Scientist: The target is a DUF427 domain-containing protein from an unclassified Novosphingobium, possibly just one domain of it: MRSSGFLTRPEYRIDLVPLPVVVQARTPSRLIAATRHALRLDEQNHEPVVYFPSASVDLTALVPMPGRTTHCPYKGDARYWALSEAPDVPVAWSYPQVYPEVAGIAGMIAFYAERIAVSL

The starting binder is a nanobody, numbered sequentially along its chain: QVQLQESGGGLVQAGGSLRLSCAASGRTEYLGAMGWFRQAPGKEREFVAAIRLYTGKTKYVDSVKGRFTISRDNSKNTVYLEMNSLKPEDTAVYYCGAMGLLVKNVGSVESVAYWGQGTQVTVSS

What does the site look like?

Colleague: Target strands contribute V17, P18, R40, D42, V50 and V118, and loops add L19 to V21, N45 to P48, A113 and L120, so hydrophobic and charged residues mingle. All structures and binding effects here are computed, not measured, and may be mistaken. The starting nanobody has no reliable pose.

Scientist: What does Y30L+G100N do to the nanobody?

Colleague: It is predicted to boost binding greatly, and becomes the incumbent. A defined pose appears, with L30 in CDR1 against the target's V21 and N100 in CDR3 against its L120. Leucine suits a hydrophobic neighbor, and replacing glycine may stiffen CDR3, but neither substitution can take sole credit.

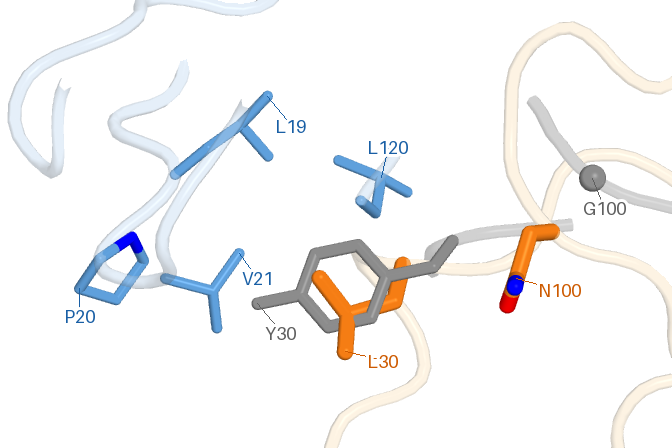
Y30L+G100N near target V21 and L120, with old side chains gray, new ones orange and target residues blue. The close-ups each come from a single predicted structure, whose polar contacts are dashed; only those that persist from model to model count as bonds in the text.

Scientist: And R52L+L101R?

Colleague: That mutant is a far poorer predicted binder, with no dependable pose. In the incumbent, R52 in CDR2 forms a salt bridge with the target's E47, while L101 in CDR3 lies against its L19, R40 and L120. An arginine there would plausibly clash with both the hydrophobic residues and R40's charge.

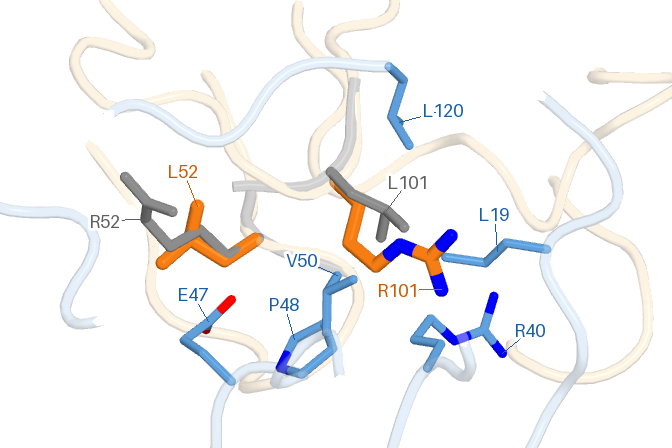
R52L+L101R overlaid on the earlier pose, near target L19, R40, E47 and L120.

Scientist: How about E29D+Y54F?

Colleague: Predicted binding is about the same, so the incumbent stays. D29 in CDR1 keeps the backbone hydrogen bond to target R40. F54 in CDR2 loses tyrosine's hydrogen bond to R40 but still covers R40, D42 and P48, suggesting the hydroxyl is dispensable here.

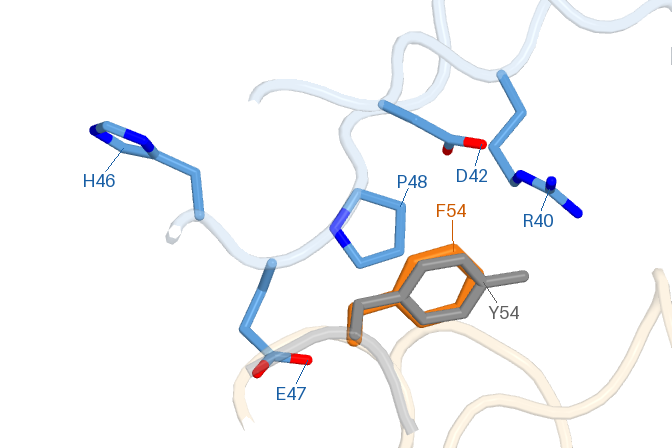
Y54F beside target R40, D42 and P48.

Scientist: What happens with Y54D+N100S?

Colleague: The pair is predicted to diminish binding sharply. D54 gains a salt bridge to target R40 but sits near the like-charged D42, and S100 only grazes L120. The pose shifts, bringing the binder's R52 close to R40 and away from its snug fit against E47. These mismatches probably outweigh the new bridge.

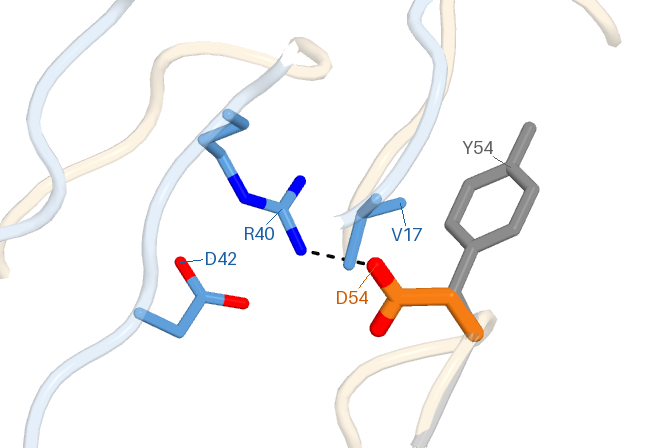
Y54D near target R40 and D42, with the old binder overlaid on the new pose.

Scientist: And L101I+L102G in CDR3?

Colleague: This is a poorer predicted binder. I101 meets the target's P48 instead of L19, R40 and L120, while G102 trades contact with V118 for a backbone hydrogen bond to E47. The pose moves, and the binder's L30 leaves V21. Lost hydrophobic contact is a likely cost.

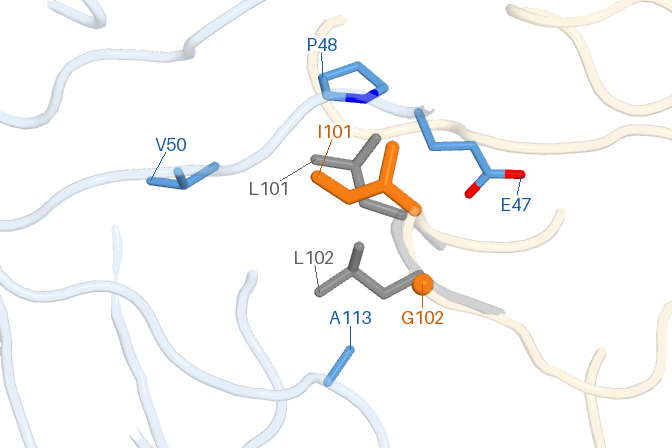
L101I+L102G near target E47 and P48, with the old binder overlaid on the new pose.

Scientist: What about Y54D+L101K?

Colleague: Predicted binding is greatly diminished, and no clear pose emerges. In the incumbent's arrangement, aspartate would face the target's D42 and lysine its R40, so either could introduce repulsion.

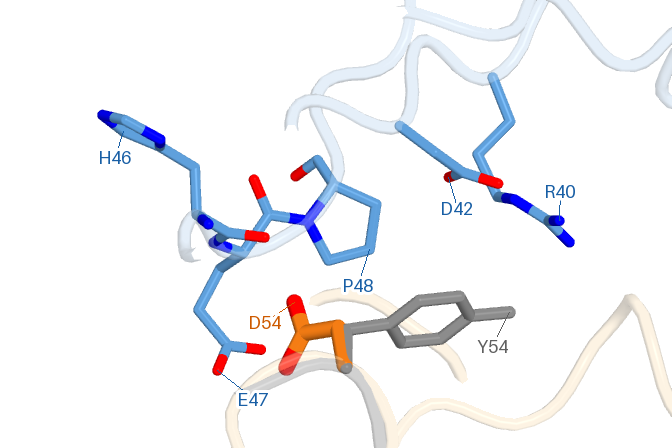
Y54D overlaid on the earlier pose, near target R40, D42 and P48.

Scientist: How does R27Y+R52M fare?

Colleague: It leaves predicted binding essentially unchanged and is not kept. R27 in CDR1 only brushes the target's P20 and V21, and Y27 makes no lasting contact. M52 gives up the salt bridge yet still lies along target E47. A long, flexible side chain may therefore suffice without the charge.

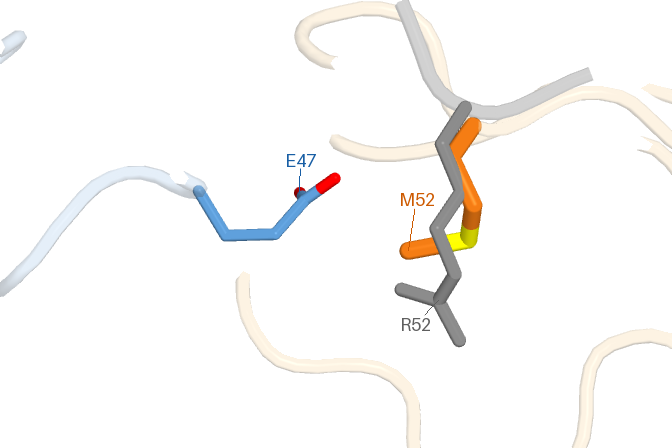
R52M beside target E47.

Scientist: And Y54M alone?

Colleague: It is a better predicted binder and takes over as incumbent. Methionine keeps contact with the target's D42 and P48 but leaves R40, which gains a backbone hydrogen bond from L31 in CDR1. The binder's L101 also exchanges L120 for P48. Removing the ring may let CDR1 settle against R40.

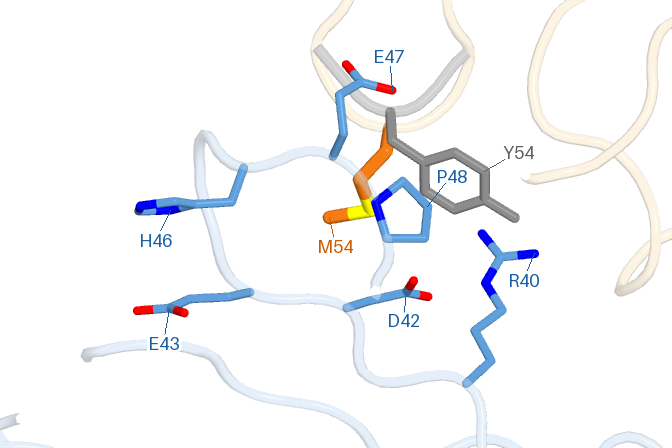
Y54M near target R40, D42 and P48.

Scientist: What about its CDR2 neighbor, with T55H?

Colleague: That substitution is predicted to diminish binding severely. T55 nestles against the target's H46 and E47 and hydrogen-bonds to E47. Histidine reaches N45 and bonds to the H46 backbone instead, while the binder's R52 loses its close fit with E47. The larger ring seems to disturb the arrangement around that glutamate.

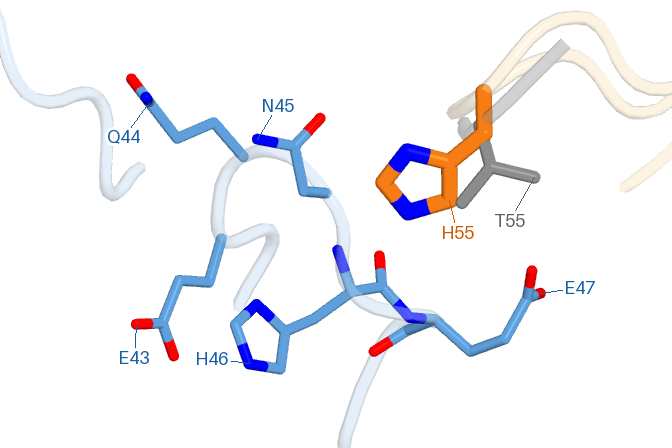
T55H beside target N45, H46 and E47.

Scientist: And T28I+T55E?

Colleague: The result is a much poorer predicted binder without a settled pose. T28 in CDR1 makes only glancing contact with target R40. Glutamate at 55 would put an acid beside the target's E47, which makes it the likelier, though unproven, cause.

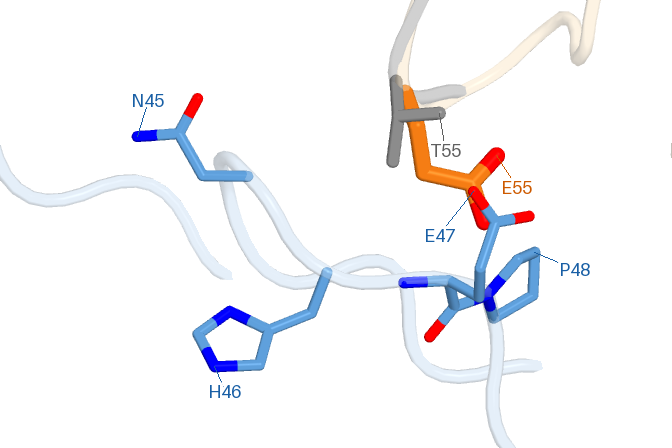
T55E overlaid on the earlier pose, near target H46 and E47.

Scientist: What does L31I+R52S do?

Colleague: It is predicted to diminish binding greatly, leaving the pose uncertain. Serine is probably too short to replace arginine along the target's E47. Isoleucine, which branches near the main chain, might also upset the binder's backbone bond from position 31 to R40.

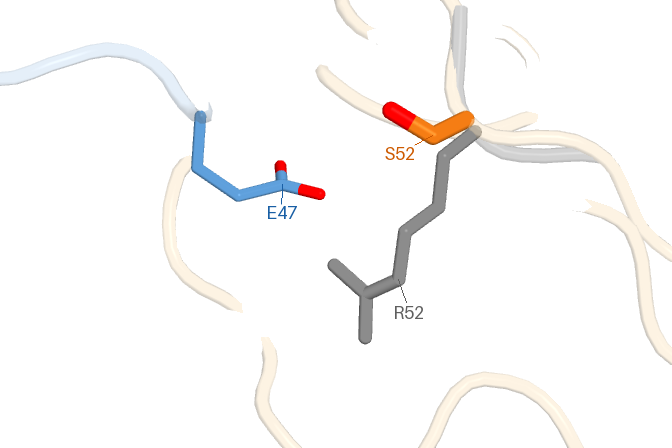
R52S beside target E47.

Scientist: How about E29R+R52L?

Colleague: This too is a far poorer predicted binder with no trustworthy pose. The binder's E29 holds target R40 through a backbone bond, and arginine would bring positive charge nearby. Leucine at 52 may lack the reach to E47 that arginine and methionine share, though it never appears alone.

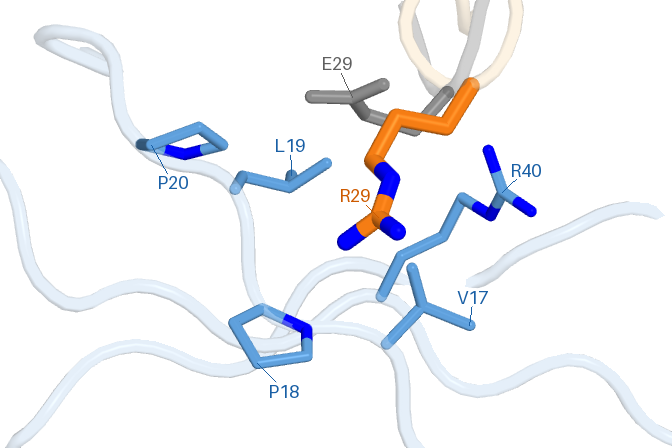
E29R near target V17, P20 and R40.

Scientist: And E29D by itself?

Colleague: Predicted binding is sharply diminished. D29 keeps its backbone bond to target R40, but the binder's L31 loses its own. E29D was tolerated alongside F54, before the incumbent had that L31 bond, so its effect apparently depends on context.

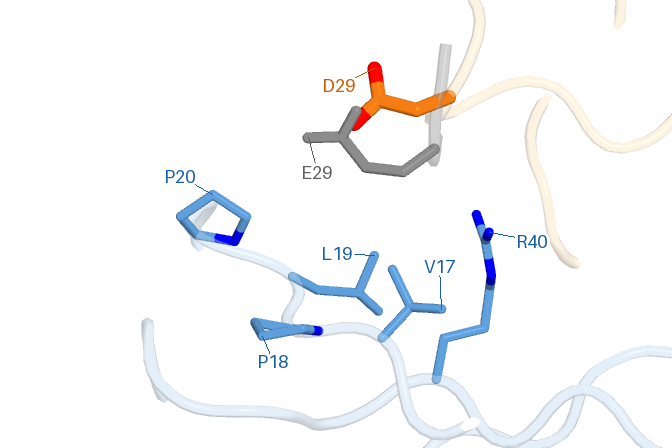
E29D near target V17, P20 and R40.

Scientist: What happens with E29I+L102M?

Colleague: The pair is predicted to boost binding and becomes the incumbent. I29 retains the backbone bond to target R40 and adds contact with V17 and P20, which plausibly suit a hydrocarbon better than an acid. M102 keeps V118 but loses V50, and the binder's L101 regains L120. Either substitution could contribute.

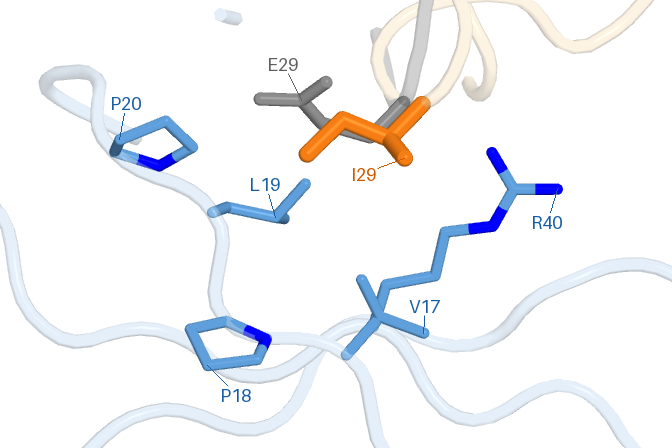
E29I near target V17, P20 and R40.

Scientist: And I29V+M54N?

Colleague: This mutant is a better predicted binder, so both substitutions carry forward. V29 keeps isoleucine's contacts and adds the target's L19. N54 stays against P48 and hydrogen-bonds to both R40 and D42. A neutral amide can accept from one and donate to the other, presumably avoiding the repulsion aspartate meets.

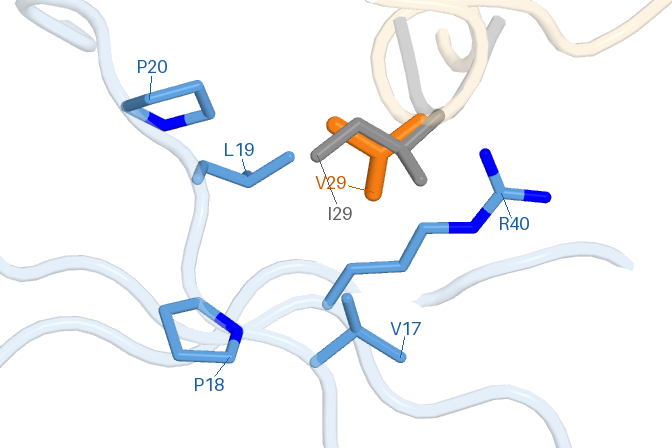
I29V near target V17, L19, P20 and R40.

Scientist: What about L30D+L31D?

Colleague: It is predicted to diminish binding drastically, and the pose becomes undefined. L30 rests against the target's V21, and L31 makes a backbone bond to R40. Adjacent acids would probably be costly to bury by this hydrophobic stretch, even with R40 nearby.

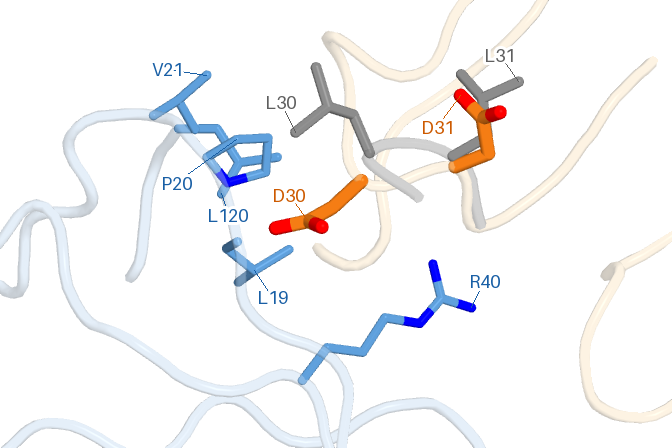
L30D+L31D overlaid on the earlier pose, near target V21 and R40.

Scientist: And L30F+T55Y?

Colleague: That gives a far poorer predicted binder with no convincing pose. The rings replace smaller side chains against the target's V21 and its H46 and E47. Crowding is a reasonable guess, particularly at 55, where histidine also fares badly.

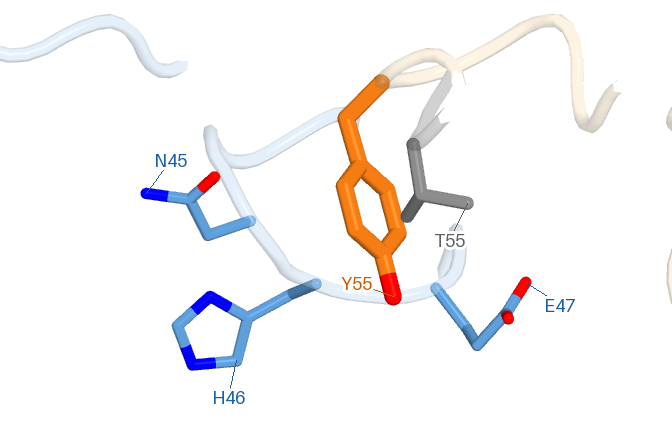
T55Y near target N45, H46 and E47.

Scientist: How does R27L+N54Y fare?

Colleague: It is a poorer predicted binder. The incumbent's R27 now lies against target P20 and hydrogen-bonds to its backbone, whereas leucine only skims it. Y54 bonds to R40 but not D42. The binder's V29 also loses L19 and P20, and L31 loses its R40 bond, so either substitution may be unseating CDR1.

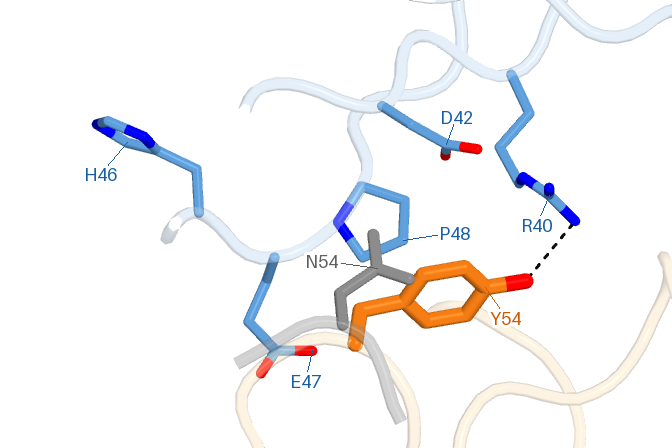
N54Y near target R40, D42 and P48.

Scientist: Which design comes out best overall?

Colleague: The one carrying E29V+Y30L+Y54N+G100N+L102M. It is a far better predicted binder than the start, with a confidently modelled interface: QVQLQESGGGLVQAGGSLRLSCAASGRTVLLGAMGWFRQAPGKEREFVAAIRLNTGKTKYVDSVKGRFTISRDNSKNTVYLEMNSLKPEDTAVYYCGAMNLMVKNVGSVESVAYWGQGTQVTVSS

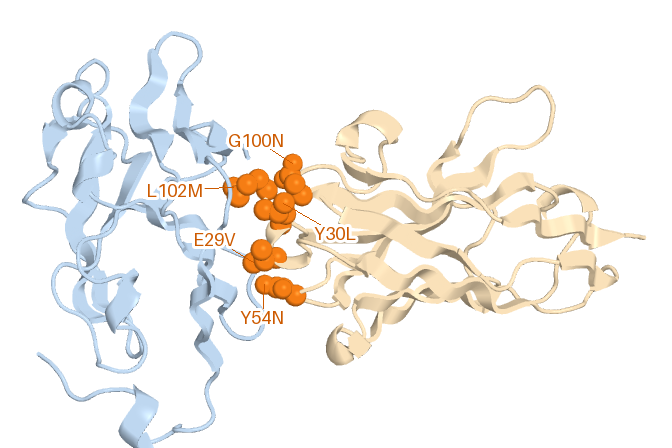
The whole final complex, target pale blue and binder pale orange, with side chains that differ from the start as orange spheres.

Scientist: So what does this target want from a binder?

Colleague: The predictions favor aliphatic side chains at binder positions 29 and 30, covering the target's V17 and L19 to V21. Backbone bonds from 29 and 31 hold R40, while R27 engages P20.

In CDR2, they favor a long side chain at 52 and threonine at 55, both against the target's E47, with a neutral amide at 54 linking R40 and D42. In CDR3, L101 spans the target's L19, R40, P48 and L120, with N100 against L120, M102 against V118, and K104 bonded to the A113 backbone.

They disfavor aspartate at 30, 31 or 54, positive charge at 29 or 101, leucine or serine at 52, and bulky or acidic replacements at 55. Most of that comes from paired substitutions, so the clearest individual warnings are T55H and, depending on its surroundings, E29D.